Target, an HTH domain-containing protein from Bacteroidaceae: MNTLVQLHRILELHQLIRSERTGHYTDLAAKLHVSVRTISNYFDELREMGAKIGFDELHTTYYYKNGFDMVYRFEIKVSSTEDNMLREEPTRISDG

Starting antibody Fv: VH: QVQLVQSGAEVKKPGSSVKVSCKASGGTFSNFEISWVRQAPGQGLEWMGWIYAGNGDTNYAQKFQGRVIITADESSNTAYMELNSLKSEDTAVYYCAKEEFSYDPDDPSDLALYLGIWGQGTMVTVSS VL: DIVLTQTPLSLPVSLGDQASISCRSSQSLLHSSGKSRLHWYLQKPGQSPKLLIYKASDRASGVPDRFSGSGSGTDFTLKISRVEAEDLGVYFCSQSYKPDSETFGAGTKLELK

Folding the sequences together gives this model.
């Protein structure tokens, strides 16, 4: 749960940097409703993934100096009741 | 100007708990990140954990995980540190401190953390 | 956890002496930005710690230029070019390279001979 919240936050930060709509780091903290420590941690994580981050003082925004993009795909799979019943022949008791 | 004022000294018995308060004045408390650091007599500094007052996010040093609870109350601009199952080795001065961040014009994404504003400290003595 | 080892633990001086305090980290504190996340604090007798130097070499606001920090990676030094009475106390290095597990050195007590 905490990990999923962190993932959502870093993905949102990524989109703000990519779209060049971040503001200053204090604006980022406010937009994401996190501490500046968390923003700093996310910058470090993005850089560890290969991002090169600059700051445009004229437009007051962070941006990627390289073509960094982060693409995530999540799949959640839950066995259906039908799958569970099909794994073994149900012992049909003629009660039903 | 941000200031942190802590609650008064406490004397506790082993096995009990202590809750130290840290009242902030100045600035916007919901933007504060408060760390707790302790110092046993004649010893060095030991970081215990932090809280972001705005959303309640916390992180605790491994040594204190399970014994420490850090909270913040925005209505009173006060952070709290509670330490449970006290032992004599928990005798220390407990500090709250506000995290500060450097801004580097040559690399604005390098946001280094340091403890910029400290409370006056709260002595907690654990003795039978 | 990142261990910071300070030497010496006690440094007796006369006023006007130069002083040098070492901090060694168990692993590199060098950030990908080229800066090291190592900070120095002074705790004067009976007071709370106060920041002196951040990112190895940057002086905090109001800190006199007789204080200088140097080093990168694992080895760091705090120098005081001319010790004054107000400089007496315990100096701590700290690291924020791992910001959710900050650590401190054991301290160096700067005291009069």
């Amino acid at each position: 749960m905490n990990t999923l919240v962190q993932l959502h936050r870093i993905l949102e930060l990524h989109q703000l940097i990519r779209s060049e709509r971040t503001g200053h780091y204090t604006d980022l903290a406010a937009k994401l409703h996190v501490s500046v420590r968390t923003i700093s941690n996310y910058f470090d994580e993005l850089r560890e993934m290969g991002a090169k981050i600059g700051f445009d003082e004229l437009h007051t925004t962070y941006y990627y100096k390289n073509g960094f993009d982060m693409v995530y795909r999540f799949e959640i799979k839950v066995s259906s009741t039908e799958d569970n019943m099909l794994r073994e022949e149900p012992t049909r008791i003629s009660d039903g | 100007q941000v200031q942190l004022v802590q609650s008064g000294a406490e004397v506790k018995k082993p096995g009990s708990s202590v809750k130290v308060s840290c009242k902030a004045s100045g600035g916007t408390f919901s933007n504060f990140e408060i760390s707790w650091v302790r110092q046993a007599p004649g010893q060095g500094l030991e970081w215990m954990g932090w809280i972001y007052a705005g959303n309640g996010d916390t992180n605790y040093a491994q040594k204190f995980q399970g014994r420490v609870i850090i909270t913040a109350d925005e209505s009173s601009n006060t952070a709290y540190m509670e330490l449970n199952s006290l032992k004599s080795e928990d005798t220390a001065v407990y500090y709250c401190a506000k995290e500060e961040f450097s801004y580097d014009p040559d690399d604005p994404s390098d946001l280094a953390l340091y403890l910029g504003i400290w409370g006056q400290g709260t002595m907690v003595t654990v003795s039978s | 956890d990142i261990v910071l080892t300070q030497t010496p633990l006690s440094l007796p001086v006369s006023l006007g002496d130069q002083a040098s305090i070492s901090c060694r980290s168990s692993q590199s504190l060098l950030h990908s930005s080229g800066k090291s996340r190592l900070h120095w604090y002074l705790q004067k007798p009976g007071q709370s710690p106060k920041l002196l130097i951040y990112k190895a070499s940057d002086r905090a606001s109001g800190v006199p230029d007789r204080f200088s920090g140097s080093g990168s990676g694992t080895d760091f030094t705090l120098k005081i070019s001319r010790v004054e009475a107000e400089d007496l106390g315990v100096y701590f290095c700290s690291q924020s390279y791992k910001p959710d597990s900050e650590t401190f050195g054991a301290g160096t007590k700067l005291e009069l001979k």

The site centers on the target's helical stretch from Val36 to Arg47, flanked by Tyr25, the His33–Ser35 loop and the strand residues Ile53, Phe55 and Tyr62. Binder residues carry H: or L: for the heavy or light chain and are numbered sequentially along each; unprefixed residues are the target's. All structures and effects on binding here are computed, and none has been tested experimentally.

## Variant 1

For this binder, mutating H:serine 109 to arginine, H:leucine 111 to arginine and L:glutamate 102 to phenylalanine is predicted to hinder binding severely. No reliable complex emerges. Originally, H:Ser109 and H:Leu111 lie against Phe43, and L:Glu102 forms a salt bridge with Arg37. The new arginines probably suit neither that hydrophobic surface nor nearby Arg47.

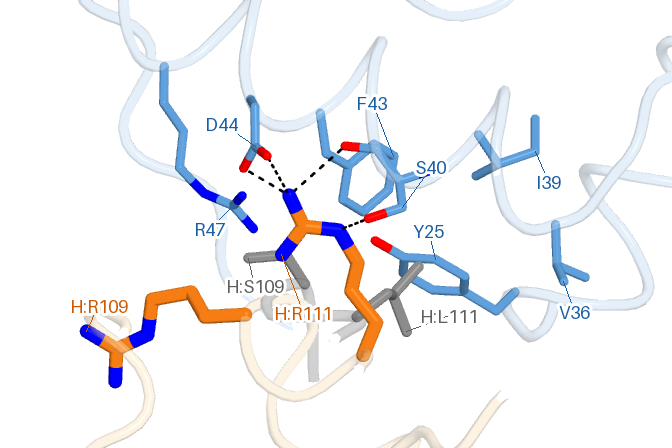
H:Ser109 and H:Leu111 to arginine near Phe43 and Arg47, with old side chains gray, new ones orange and target residues blue. The close-ups each come from a single predicted structure, whose polar contacts are dashed; a bond that most other predictions lack is treated as absent in the text.

## Variant 2

With H:tyrosine 52 to threonine, H:glycine 54 to aspartate and L:glutamate 102 to arginine, the binding outlook is likely very negative. The binder cannot be placed with confidence. The ring covering Val34 and Ser35 is gone, and a positive charge replaces a partner of Arg37, plausibly repelling it.

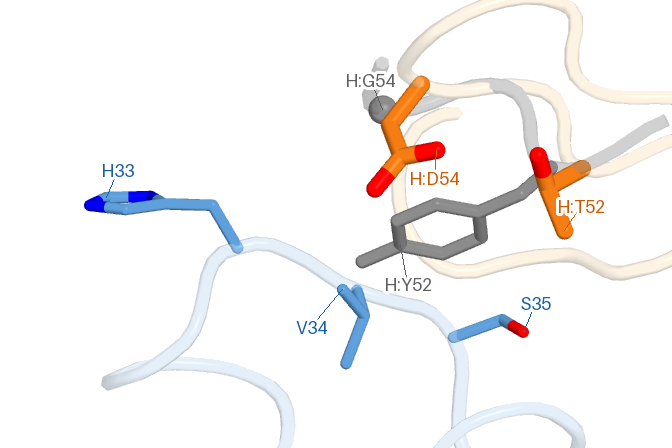
H:Tyr52 to threonine and H:Gly54 to aspartate, with His33, Val34 and Ser35.

## Variant 3

If H:tyrosine 52 to leucine, H:proline 105 to valine and L:arginine 37 to isoleucine are applied, binding is expected to go down. Leucine still covers Val34 and Ser35, and valine only grazes Glu57. Isoleucine cannot replace the salt bridge from L:Arg37 to Asp44, which may explain the decline.

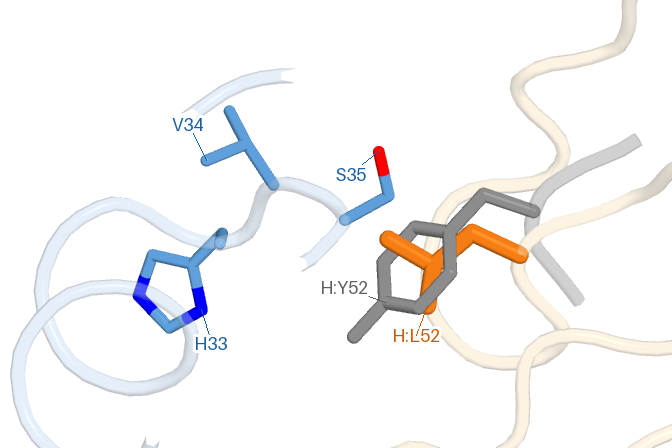
H:Tyr52 to leucine, with His33, Val34 and Ser35.

## Variant 4

H:serine 35 to isoleucine, H:aspartate 110 to glycine and H:leucine 111 to glutamate: a worse binder, by prediction. The first two positions have little contact before or after. H:Leu111, however, nestles among Tyr25, Ser40 and Phe43. Glutamate gives up that fit and brings a negative charge near Asp44, a probable double cost.

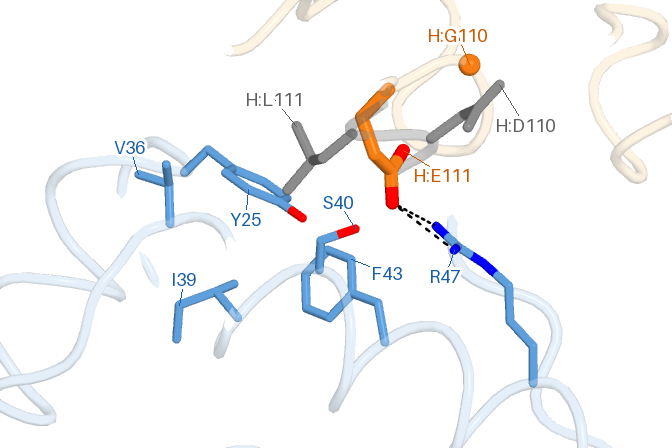
H:Leu111 to glutamate and H:Asp110 to glycine, with Tyr25, Ser40, Phe43 and Arg47.

## Variant 5

The thing to know about H:glutamate 33 to tryptophan with L:arginine 37 to serine is that the pair greatly weakens the predicted interaction. Neither new residue can form the old salt bridges, to Arg37 and Asp44 respectively. That loss may be why no trustworthy arrangement appears.

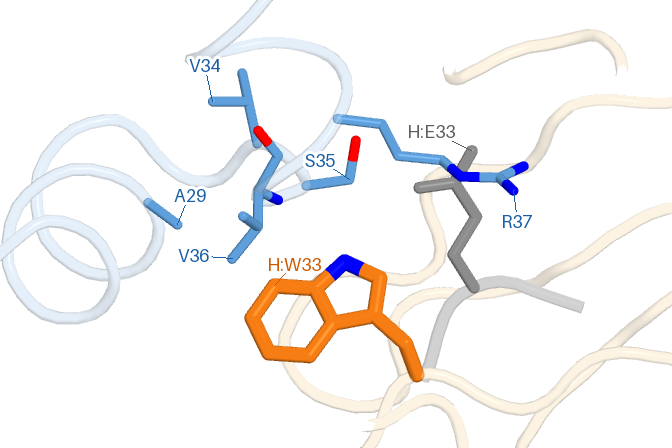
H:Glu33 to tryptophan, with Ser35, Val36 and Arg37.

## Variant 6

If we introduce H:glutamate 99 to aspartate and H:leucine 113 to valine, what we expect to see is tighter binding. Both side chains shorten, yet aspartate keeps the salt bridge to Arg37 and valine still touches it. H:Ser35 gains a hydrogen bond to Arg37, while H:Glu33 loses its salt bridge there. Perhaps the arginine settles better among smaller neighbors. This becomes the working design.

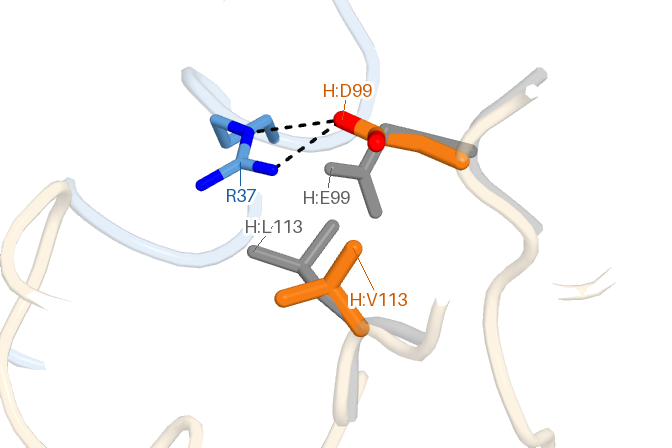
H:Glu99 to aspartate and H:Leu113 to valine, beside Arg37.

## Variant 7

Mutating H:glutamate 33 to lysine, H:tyrosine 52 to arginine and H:leucine 111 to isoleucine is predicted to hinder binding badly. The model finds no dependable complex. H:Glu33 had been accepting hydrogen bonds from the backbone of Val36 and Arg37, which lysine cannot do. Added positive charge near Arg37 probably compounds the problem.

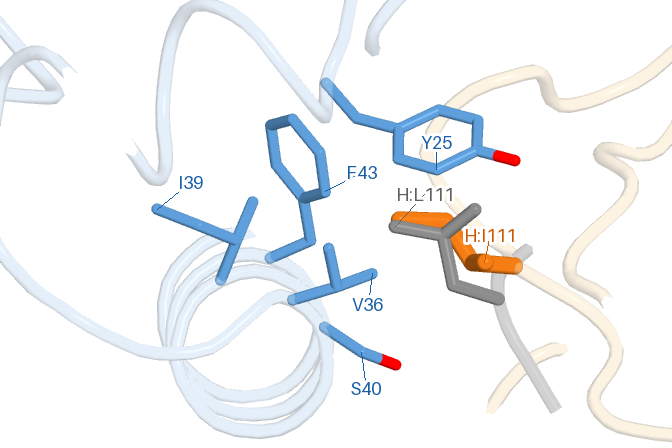
H:Leu111 to isoleucine, with Tyr25, Ser40 and Phe43.

## Variant 8

For H:aspartate 57 to threonine, H:serine 109 to leucine and L:lysine 98 to methionine, the binding outlook is likely positive. Leucine trades hydrogen bonds with Arg47 for nonpolar contact, still touching Phe43, Ile53 and Tyr62. Threonine drops a salt bridge to Arg9, and L:98 stays off the target. Elsewhere, H:Glu33 regains its salt bridge to Arg37. The source of the gain is unclear, and all three mutations are carried forward.

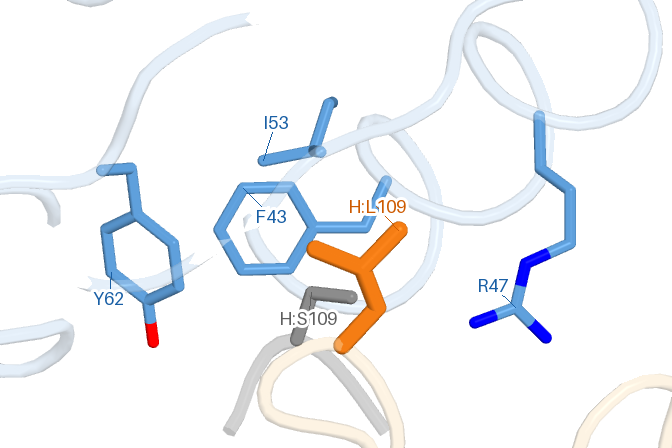
H:Ser109 to leucine, among Phe43, Arg47, Ile53 and Tyr62.

## Variant 9

If H:glutamate 33 to valine, H:tyrosine 103 to aspartate and H:leucine 111 to alanine are applied, predicted binding goes down sharply. Valine loses the polar bonds to Val36 and Arg37, and alanine reaches Ser40 but no longer Tyr25 or Phe43. Aspartate stays against Tyr25 and adds a hydrogen bond to His24, apparently too little to compensate.

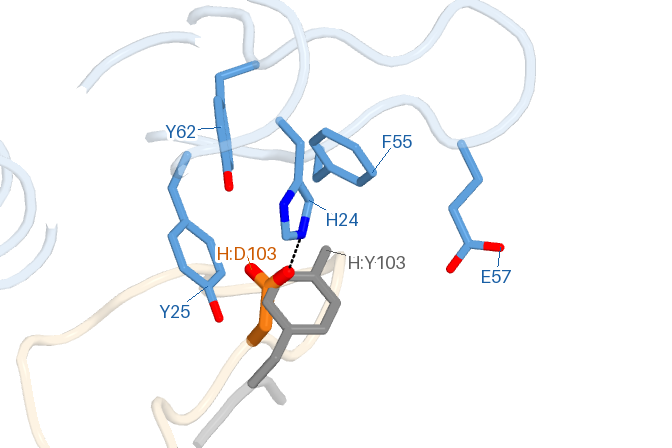
H:Tyr103 to aspartate, near His24 and Tyr25.

## Variant 10

L:histidine 31 to tyrosine and L:proline 99 to tryptophan: essentially no change in predicted binding. Tyrosine keeps the hydrogen bond to Asp44 and adds one to Arg47, while tryptophan retains the Arg37 contacts and reaches Asn41. Losses elsewhere, including a salt bridge from H:Asp107 to Arg47, may offset these gains. Neither mutation is kept.

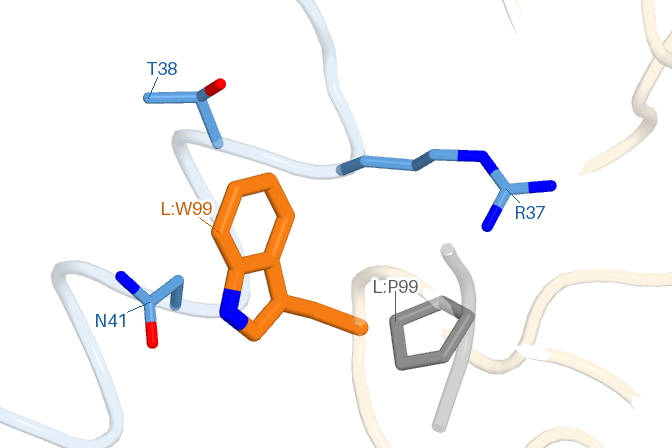
L:Pro99 to tryptophan, with Arg37, Thr38 and Asn41.

## Variant 11

The thing to know about H:asparagine 55 to serine, H:valine 113 to leucine and L:serine 33 to tyrosine is that together they weaken the modeled interaction. Leucine presses closer to Arg37, and tyrosine meets Asp44 and Arg47. But serine loses the hydrogen bond to the His33 backbone, and H:Pro108 leaves Gly54 and Tyr62. Added bulk seems not to repay those losses.

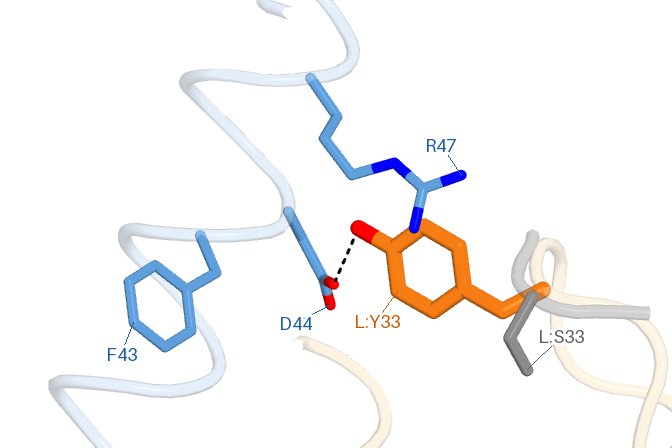
L:Ser33 to tyrosine, with Phe43, Asp44 and Arg47.

## Variant 12

If we introduce H:leucine 109 to serine, H:aspartate 110 to tyrosine and L:proline 99 to serine, we expect tighter binding. H:Ser109 recovers its hydrogen bonds to Arg47, and tyrosine leans against that arginine. L:Ser99 keeps proline's hold on Arg37 and adds hydrogen bonds to Ser40 and Asn41. Small polar residues appear to suit this helix face, and all three mutations enter the working design.

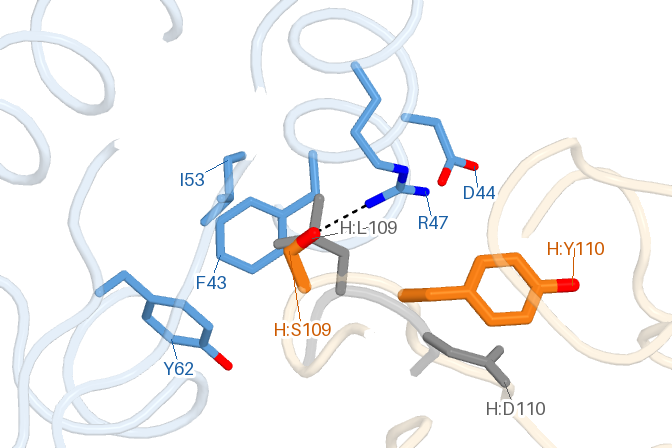
H:Leu109 to serine and H:Asp110 to tyrosine, with Phe43, Asp44 and Arg47.

## Variant 13

For this binder, mutating H:tryptophan 50 to glutamine, H:aspartate 107 to glutamate and H:tyrosine 110 to aspartate is predicted to help binding. Glutamine lets go of Ser35 but stays against Arg37, which now also meets H:Trp47, while H:Tyr52 shifts onto Ala29 and Val36. Removing the large ring may permit a closer fit. H:107 remains marginal, and H:Asp110 trades contact with Arg47 for a like charge near Asp44, which does not explain a gain. All three are kept.

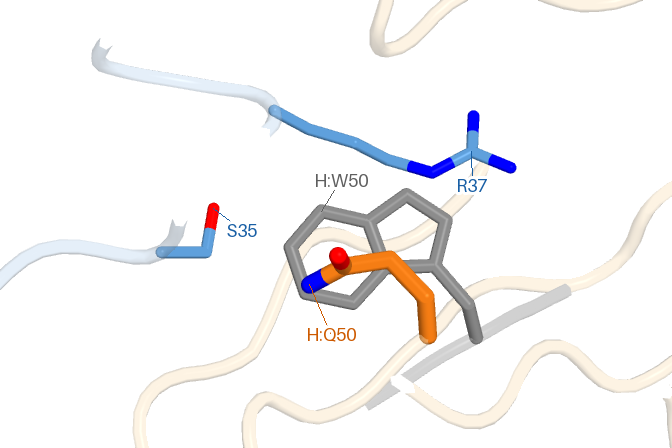
H:Trp50 to glutamine, with Ser35 and Arg37.

## Variant 14

With H:serine 35 to aspartate, H:serine 109 to glycine and L:arginine 37 to alanine, the binding outlook is likely very negative. Aspartate turns a hydrogen bond to Arg37 into a salt bridge. However, glycine loses its grip on Phe43, Ile53 and Arg47, and alanine abandons Asp44. The binder shifts position, possibly for want of those anchors.

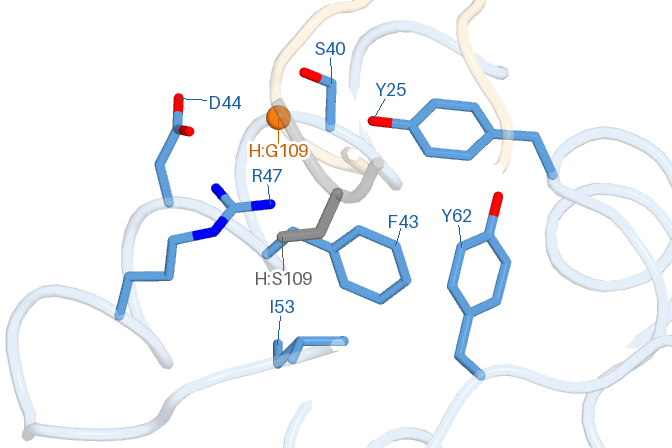
H:Ser109 to glycine, with Phe43, Arg47 and Ile53.

## Variant 15

If H:glutamate 33 to tryptophan and L:serine 99 to asparagine are applied, binding is expected to fall steeply. Asparagine preserves most of serine's bonds. Tryptophan touches Ser35 and Arg37 but loses the hydrogen bonds to the target's backbone, and H:Ser35, H:Trp47 and H:Gln50 all lose their hold on Arg37. The ring probably disrupts that pocket.

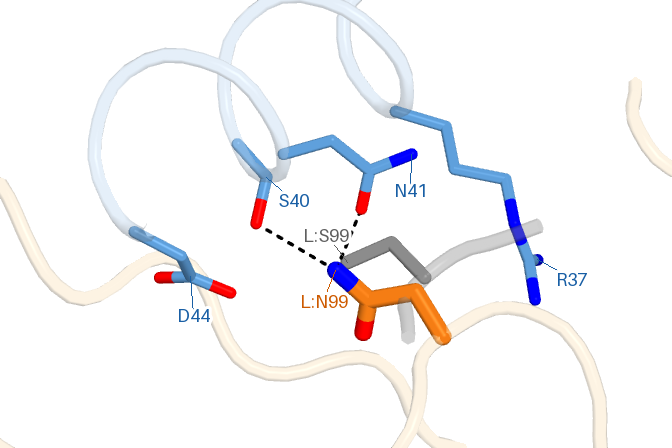
L:Ser99 to asparagine, with Arg37, Ser40 and Asn41.

## Variant 16

H:glutamine 50 to aspartate, H:phenylalanine 101 to methionine and H:valine 113 to aspartate: a much worse binder, by prediction. Both aspartates form salt bridges with Arg37, but methionine leaves it for Tyr25, and its contacts with H:Ser35 and H:Trp47 disappear. Crowding more acids into an already acidic pocket may cost more in repulsion and lost hydration than it returns.

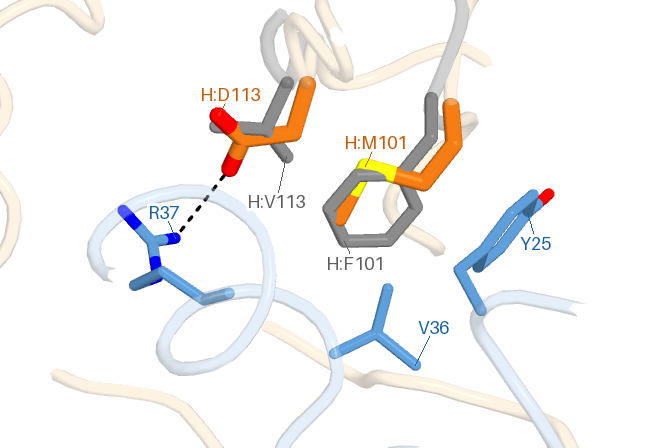
H:Phe101 to methionine and H:Val113 to aspartate, with Tyr25, Val36 and Arg37.

## Variant 17

The thing to know about H:serine 109 to threonine, H:aspartate 110 to tyrosine and H:leucine 111 to valine is that they greatly weaken the predicted interaction. Threonine keeps serine's contacts, and tyrosine only brushes Arg47. Valine still meets Tyr25 but no longer rests against Ser40 or Phe43. Its shorter reach is a plausible cause, though the contacts hardly explain so large a drop.

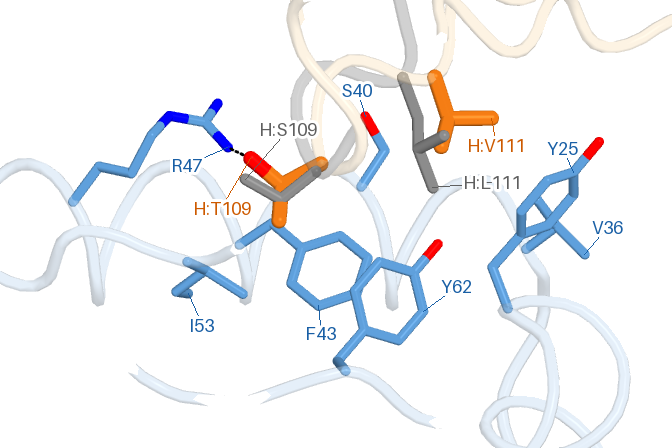
H:Ser109 to threonine and H:Leu111 to valine, with Tyr25, Ser40, Phe43 and Arg47.

## Variant 18

If we introduce H:asparagine 59 to lysine, H:serine 109 to proline and L:histidine 31 to glutamate, we expect far looser binding. No credible complex forms. Lysine replaces a hydrogen-bond partner of Ser35 and Thr38, proline lacks the hydroxyl that engaged Arg47, and glutamate puts an acid where histidine touched Asp44. Any of these could contribute.

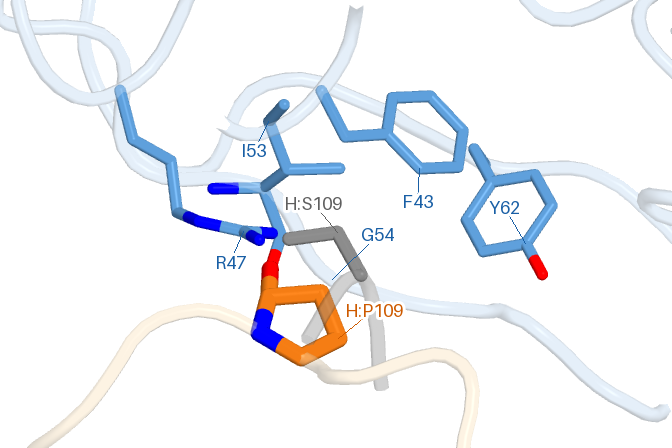
H:Ser109 to proline, with Phe43, Arg47 and Ile53.

## The final design

The best design is variant 13, confidently modeled and predicted to bind far better than the start. It carries the substitutions H:Gln50, H:Thr57, H:Asp99, H:Glu107, H:Val113, L:Met98 and L:Ser99.

Its sequence: VH: QVQLVQSGAEVKKPGSSVKVSCKASGGTFSNFEISWVRQAPGQGLEWMGQIYAGNGTTNYAQKFQGRVIITADESSNTAYMELNSLKSEDTAVYYCAKDEFSYDPDEPSDLAVYLGIWGQGTMVTVSS VL: DIVLTQTPLSLPVSLGDQASISCRSSQSLLHSSGKSRLHWYLQKPGQSPKLLIYKASDRASGVPDRFSGSGSGTDFTLKISRVEAEDLGVYFCSQSYMSDSETFGAGTKLELK

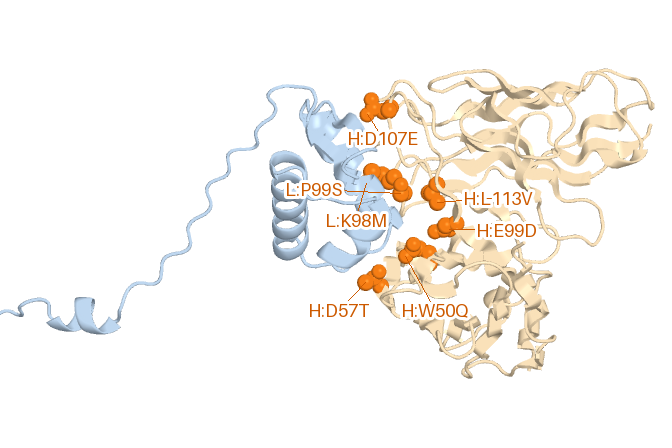
The final complex, with the target pale blue, the binder pale orange and side chains that differ from the start as orange spheres.

## What this target wants

Because the mutations always come in groups, preferences at single positions are inferences. The predictions favor enclosing Arg37 in a mixed pocket: acids at H:99 and L:102, hydrogen bonding from H:Ser35, and close contact from H:Trp47, H:Gln50, H:Phe101 and H:Val113. Beside it, they favor glutamate at H:33 to bond with the target's backbone, and tyrosine at H:52 to cover Ser35 and Val36.

Along the helix, they favor leucine at H:111 against Tyr25 and Phe43, arginine at L:37 opposite Asp44, and serine at L:99 for Ser40 and Asn41. H:109 does best with a side chain that meets Phe43, Ile53 and Arg47, whether serine or leucine.

The predictions disfavor new positive charges or extra acids around Arg37, new acids at H:111 or L:31 near Asp44, and any tested replacement of H:Glu33, H:Tyr52, H:Leu111, L:Arg37 or L:Glu102.